# A nanobody meets a bacterial lipocalin

Here is our target, a bacterial lipocalin family protein: MKKLLSVLFALFLIACTNPDISGTWTQPVPNMPTMTQGFILNPDGTAKSVNMATLQYETWTLNGNELTMTGRSIGNGQTIEFSETYILEKLSPDTLVLRNGDMELTYTRQ

And here is the starting nanobody: QVQLVESGGALVQPGGSLRLSCAASGFISDASSASWYRQAPGKEREWVAAILMSFGLTSYEDSVKGRFTISRDDARNTVYLQMNSLKPEDTAVYYCAREGPGALLRQDYWGQGTQVTVSS

Predicted starting complex, target first:
Amino acid sequence: MKKLLSVLFALFLIACTNPDISGTWTQPVPNMPTMTQGFILNPDGTAKSVNMATLQYETWTLNGNELTMTGRSIGNGQTIEFSETYILEKLSPDTLVLRNGDMELTYTRQ
Amino acid sequence: QVQLVESGGALVQPGGSLRLSCAASGFISDASSASWYRQAPGKEREWVAAILMSFGLTSYEDSVKGRFTISRDDARNTVYLQMNSLKPEDTAVYYCAREGPGALLRQDYWGQGTQVTVSS
Repeated sequence: MKKLLSVLFALFLIACTNPDISGTWTQPVPNMPTMTQGFILNPDGTAKSVNMATLQYETWTLNGNELTMTGRSIGNGQTIEFSETYILEKLSPDTLVLRNGDMELTYTRQ
Repeated sequence: QVQLVESGGALVQPGGSLRLSCAASGFISDASSASWYRQAPGKEREWVAAILMSFGLTSYEDSVKGRFTISRDDARNTVYLQMNSLKPEDTAVYYCAREGPGALLRQDYWGQGTQVTVSS
């Protein structure tokens, strides 16, 4: 009786917590077998890039299931500032899935 | 609006050389990679070579190593494929692609292709 209640309580506690989106999230670089890239989401709403010198994240917010990230990127001889919003499809302790239109992006926590 | 335009495809003899070009217009992040793919008649499209635009790191499919070289211009708006020692099995439509990190919206762009034919 008491052991069964403790197991149910522990399972309920696990089911009631959502993983924090903060942390380091990476994905493989296509066709580059040893490279990963991604971002760091800090709890204070700042962000940083992982292995991307020419795309620098600066900030993030999460509003319901909408993750908005801002930053700057260099490409084709230009520098742009960007603000991009993604749909948060999945957040688990080790997996982050973002959607933009019909594309899904899968990241692993490091 | 981003456009990729391949050029340089031609009919050449075995052992010959070609240089393909892929010019980009519009904004594409240098955090993307650029790749060449090819598709022969009746076959699936296959990856050939890639370059990580910001670092210049390259990789190649085994059958083209030592014969093909991928590179980019200084402004990083044009990607090249230098093809040497061409063989009949290199005959294909060659496509360039820019494949981005997912965090900067839909960086997957494709050209229309350029025909390479290696035949005597």

The site includes a target loop around N31, M32 and M35, a stretch from M52 to Y57, and strands bearing S73, I80 and Y86. We number each chain sequentially, without an antibody scheme. Every structure and outcome here is computed, and none has been measured.

## CDR3 and CDR1 along the strands

Our first trial is A103R in CDR3, where alanine rests on target Y57 and its backbone hydrogen-bonds to target Y86. With the start as baseline, predicted affinity falls sharply. The nanobody cannot be placed reliably, perhaps because arginine lacks room in this version of the loop.

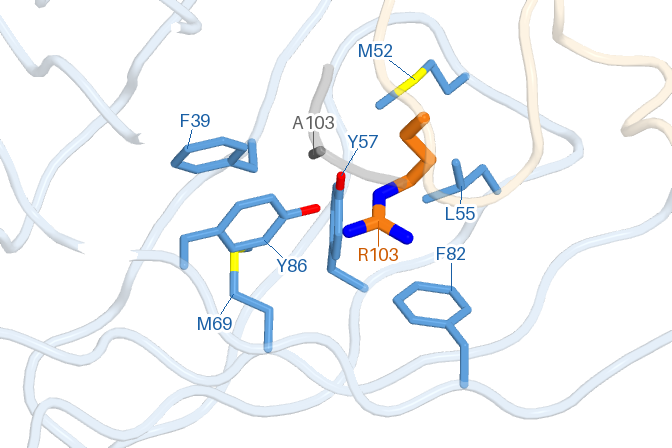
A103R is laid onto the earlier pose near target Y57 and Y86, with the old side chain gray, the new one orange and target residues blue. These views use one predicted model apiece and draw its polar contacts as dashes; the text counts only contacts that most of the models share.

Consider R106Y, which replaces a CDR3 arginine salt-bridged to target D102. It improves predicted binding and becomes the current lead. Tyrosine finds no steady partner, and although binder D108 gains target M103, contacts with target Y86 and F82 disappear. The contacts don't explain the gain.

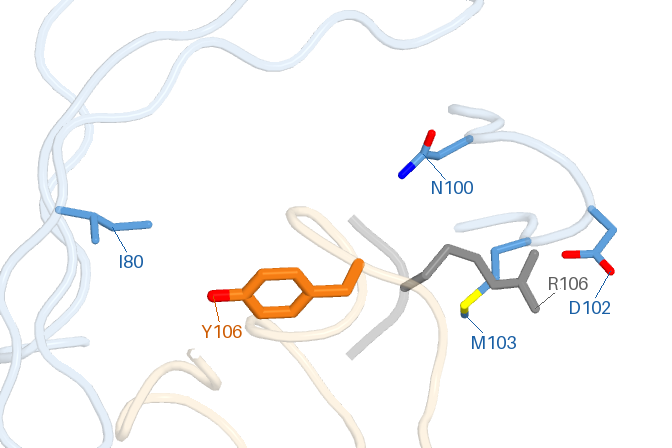
R106Y is shown with target N100, D102 and M103.

Now we try F27W in CDR1, where phenylalanine lies across target S73, I74, G75, Q78 and I80. This makes for a far worse predicted binder. No reliable arrangement emerges, so the larger ring may fit poorly in this background.

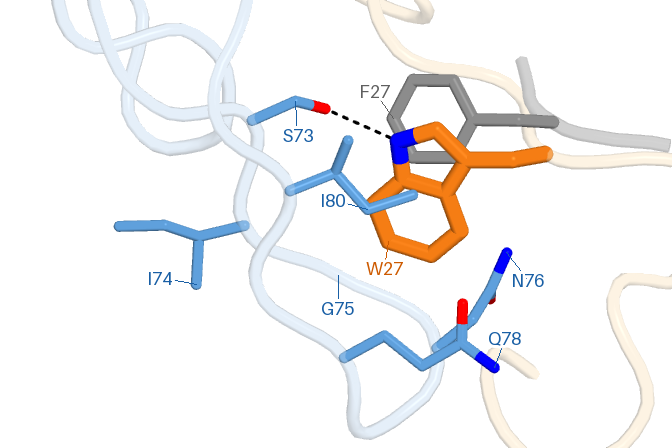
F27W is shown with target S73, G75, Q78 and I80.

## CDR2 beside target T54

S54E lengthens a serine that touches target T54. Relative to the current lead, predicted affinity rises greatly, and we carry the mutation forward. Glutamate lies along target M52, A53 and T54, hydrogen-bonding to the A53 and T54 backbones and the T54 side chain. Its carboxylate probably reaches donors that serine cannot.

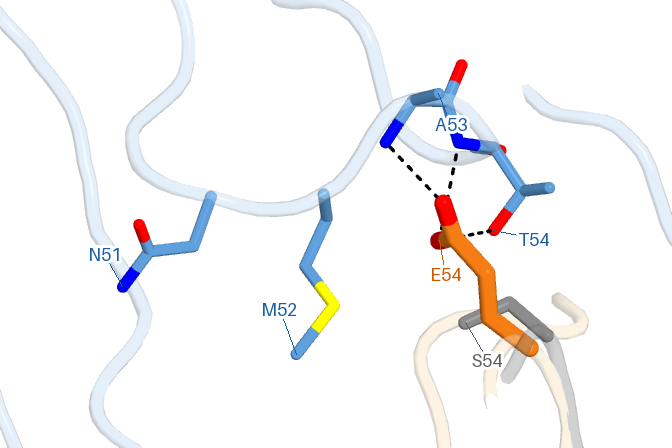
S54E is shown with target M52, A53 and T54.

## Across the binding loops

Take Y106F. In the current lead's model, this tyrosine now hydrogen-bonds to target Q27, Q37 and Y107, bonds through its backbone to target N100, and touches target L105. Predicted binding hardly moves, so tyrosine stays. Phenylalanine keeps only target L105, suggesting those hydrogen bonds add little overall.

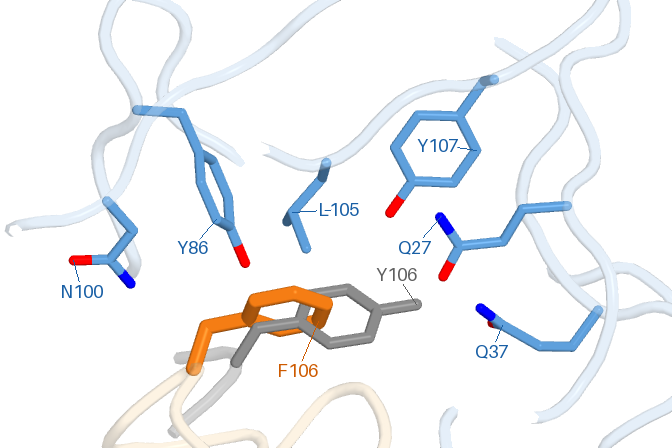
Y106F is shown with target Q27, Q37, L105 and Y107.

Next come S29Y, L105Y and D108Q together. The serine hydrogen-bonds to target S73, the leucine contacts target E84 and N100, and the aspartate touches target M103. We get a much poorer predicted binder. It has no trustworthy placement, and while the added rings might crowd the interface, we cannot single out a mutation.

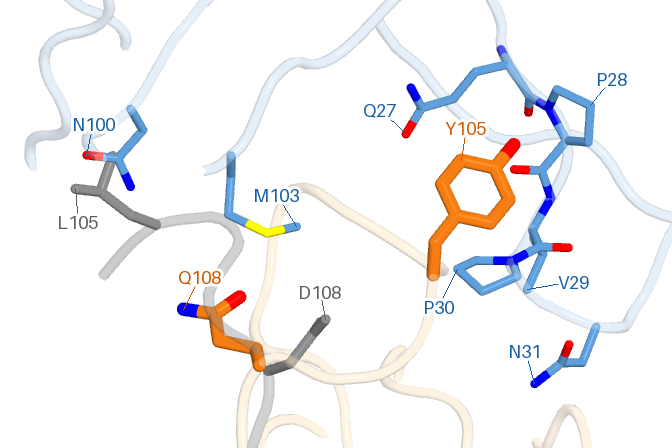
L105Y and D108Q are laid onto the earlier pose near target P30, N100 and M103.

We combine F55G, E99Y and P101L. On the target, the phenylalanine touches M35 and M52, the glutamate P30 and N31, and the proline Q37 and L55. Computed affinity drops below the current lead's. Leucine reaches target V29, Q37 and M52, but glycine leaves the methionines and tyrosine lacks the hydrogen bond to target N31. Those losses may outweigh the gains.

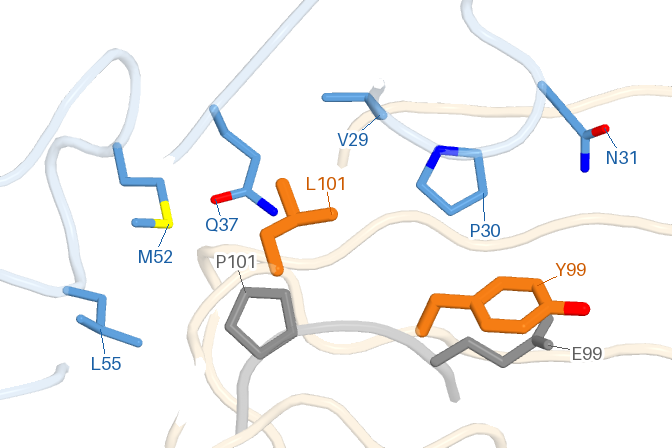
P101L and E99Y are shown with target V29, P30, N31 and Q37.

Consider L52N, E54D and F55G, all in CDR2. The leucine and phenylalanine cover target M35 and M52, while the glutamate bonds to target A53 and T54. Predicted binding worsens greatly. Aspartate preserves those hydrogen bonds, but asparagine touches only target M32 and glycine has no lasting contact, so lost hydrophobic packing is a plausible cause.

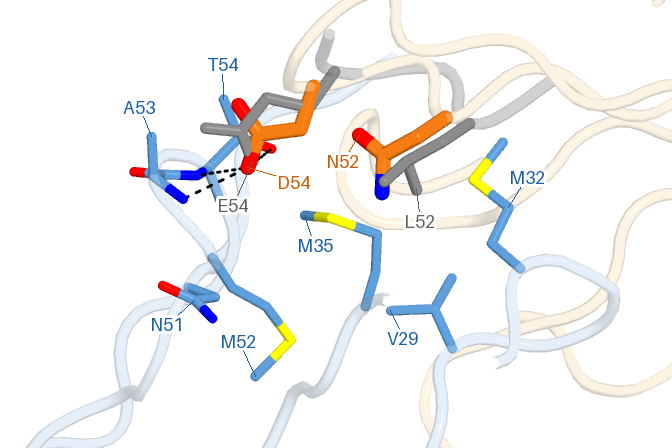
E54D and L52N are shown with target M32, M35, A53 and T54.

F27L, L57W and D108N change the ring on the target's S73–I80 patch, a leucine on target M32 and M35, and the aspartate on target M103. They make for a weaker predicted binder. Of those target partners, leucine retains Q78 and I80, tryptophan retains M35, and asparagine just grazes M103. Thinner packing at any of these positions could be responsible.

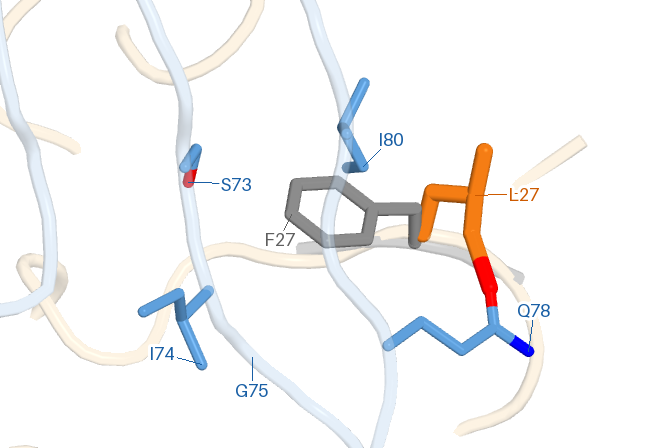
F27L is shown with target S73, Q78 and I80.

F27T alone alters that same ring over target S73, I74, G75, Q78 and I80. Against the current lead, expected affinity falls steeply. The model settles on no dependable complex, and threonine is probably too small and polar to cover the patch.

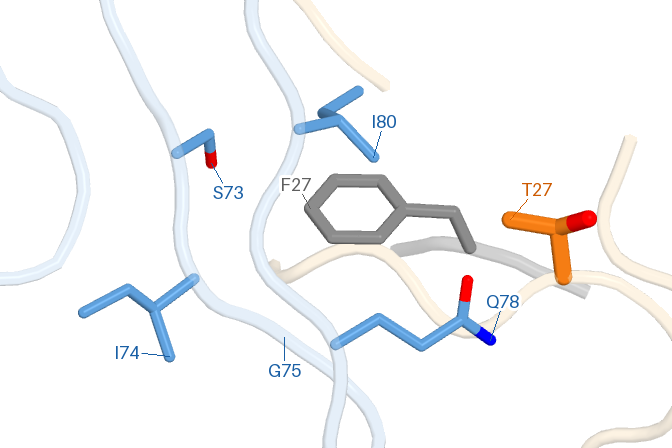
F27T is laid onto the earlier pose near target I74, G75 and I80.

Now take F55G, A103R and Y106R. On the target, the phenylalanine meets M35 and M52, the alanine I80, and the tyrosine Q27, Q37, N100, L105 and Y107. Predicted binding stays about level, and we keep the current lead. Glycine loses its packing, but binder R103 forms a salt bridge with target E84, and binder R106 rests on target M103 and L105. These contacts may compensate, and A103R, so costly earlier, is tolerated in this setting.

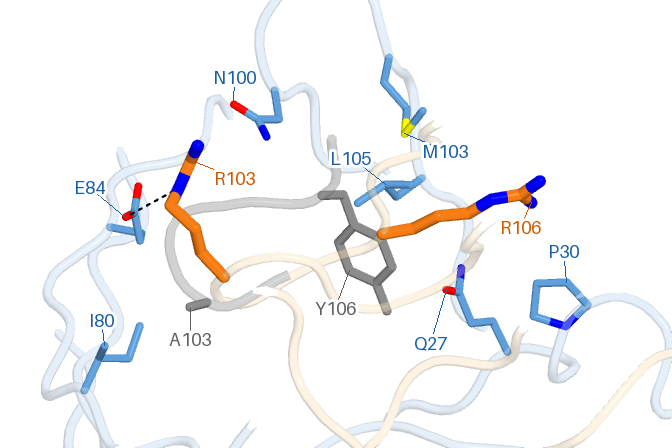
Y106R and A103R are shown with target E84, M103 and L105.

## CDR1 and its partner loops

This trial joins F27W, S33V and P101L. The phenylalanine covers the target's S73–I80 patch, the serine hydrogen-bonds to the backbone of target P30, and the proline touches target Q37 and L55. Together they make for a better predicted binder, which becomes the current lead.

Tryptophan hydrogen-bonds to the backbone of target G75, while valine only brushes target V29 and P30. Leucine nestles against target V29, P30, Q37 and M52, its backbone bonding to Q37. Both F27W and P101L appear in earlier losing variants, so the benefit probably depends on their surroundings.

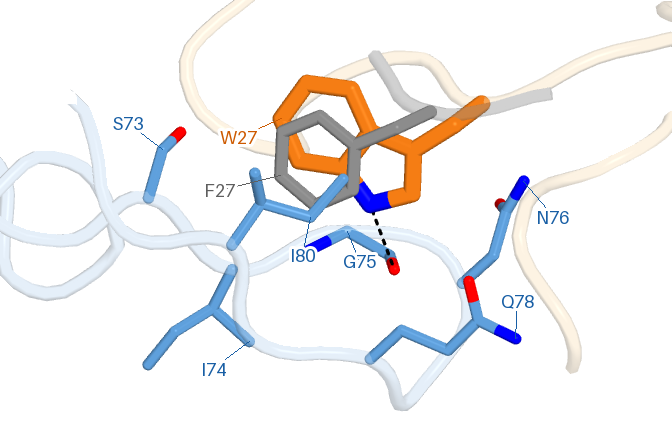
F27W is shown with target S73, I74, G75 and I80.

We turn to I28L, A31F and S59H. On the target, the isoleucine skims G75 and N76, the alanine contacts M52, T54 and L55, and the serine meets N31 and M32. Compared with the current lead, predicted affinity is far lower. Phenylalanine adds target Q37 and histidine adds target P33, but binder W27 loses target I74 and binder A103 loses target Y57. Bulk at position 31 may displace neighbouring loops, though this trial cannot isolate that.

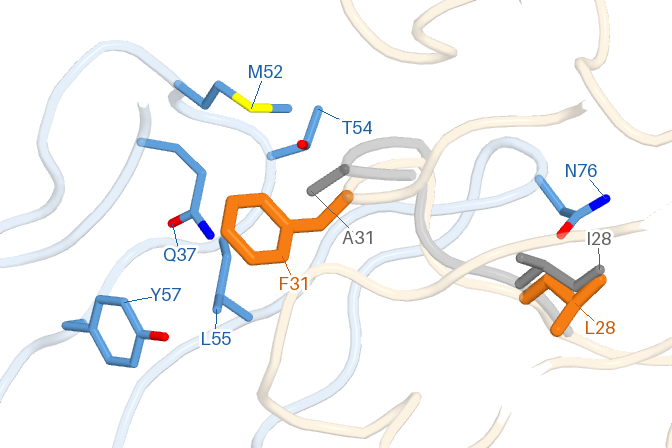
A31F and I28L are shown with target Q37, M52, L55 and N76.

Consider W27E, F55K and G102I. The tryptophan covers the patch around target G75, the phenylalanine sits on target M35 and M52, and the glycine grazes target L55 and Y57. Modelled binding deteriorates severely. No convincing placement remains, possibly because charges now face surfaces that suit aromatic rings.

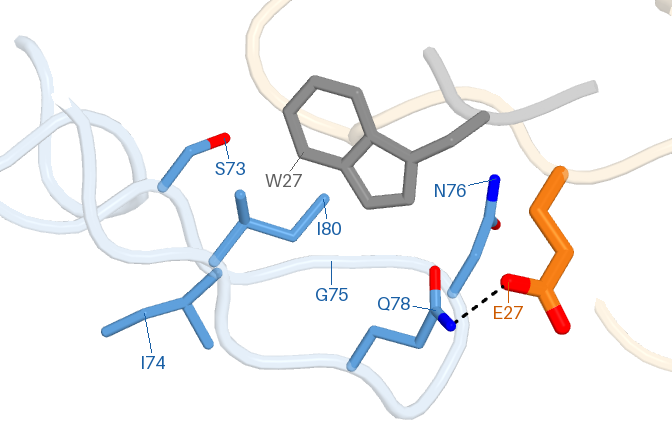
W27E is shown with target I74, G75 and I80.

## CDR3 around target E84

L104I reshapes a leucine that touches target I80 and F82 and bonds through its backbone to target E84. It makes for an essentially unchanged predicted binder, so leucine stays. Isoleucine still meets target F82, which may be enough here.

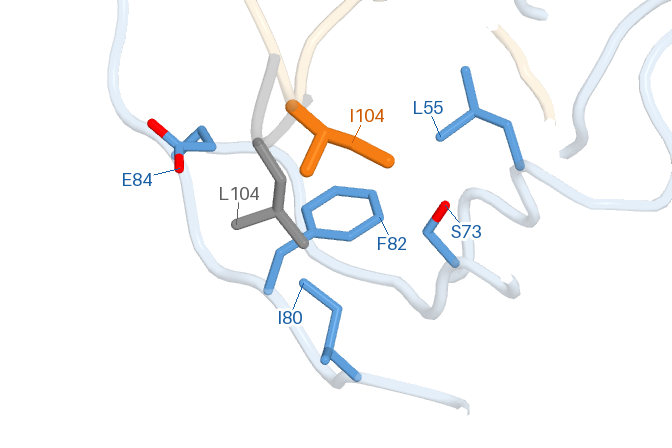
L104I is shown with target I80, F82 and E84.

Y106M replaces a tyrosine that now hydrogen-bonds to target E84 and lies against it and target N100. Predicted affinity holds near baseline, and the current lead stands. Methionine contacts target Y86, N100 and M103, apparently a comparable trade.

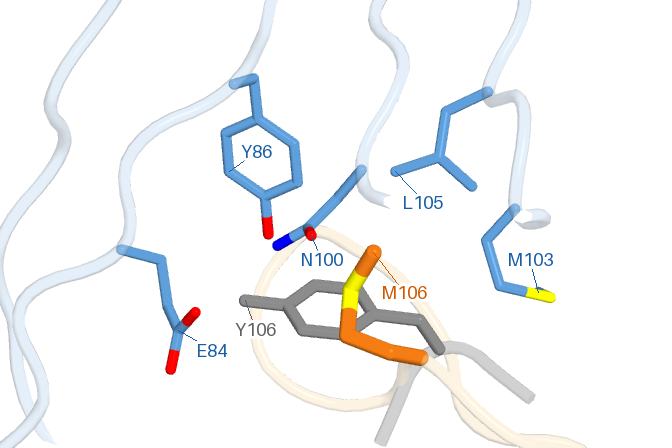
Y106M is shown with target E84, Y86, N100 and M103.

## What this target wants

The best design overall carries F27W, S33V, S54E, P101L and R106Y, and is predicted to bind far better than the start: QVQLVESGGALVQPGGSLRLSCAASGWISDASVASWYRQAPGKEREWVAAILMEFGLTSYEDSVKGRFTISRDDARNTVYLQMNSLKPEDTAVYYCAREGLGALLYQDYWGQGTQVTVSS

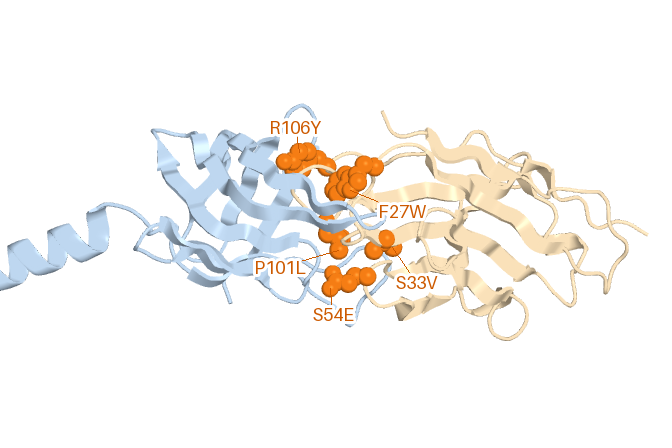
The whole final complex has the target in pale blue, the binder in pale orange and the side chains that differ from the start as orange spheres.

The predictions most clearly favor glutamate at binder position 54, accepting hydrogen bonds from target A53 and T54. They favor an aromatic ring at binder position 27 over the S73–I80 patch, with tryptophan succeeding only in the background that includes V33 and L101. Hydrophobic residues at binder positions 52, 55 and 57 suit the target's methionines, while binder S35, Y37 and S59 hydrogen-bond to target N31.

In CDR3, the favored design has leucine at 101, and either leucine or isoleucine serves at 104. Position 106 accepts tyrosine, phenylalanine or methionine.

The predictions discourage small polar residues at binder position 27. With less certainty, because these mutations come in groups, they also discourage charge at 27 and 55, large rings at 29 and 31, and stripping CDR2 of its hydrophobic side chains. Throughout, they favor judging each mutation in the background that will carry it.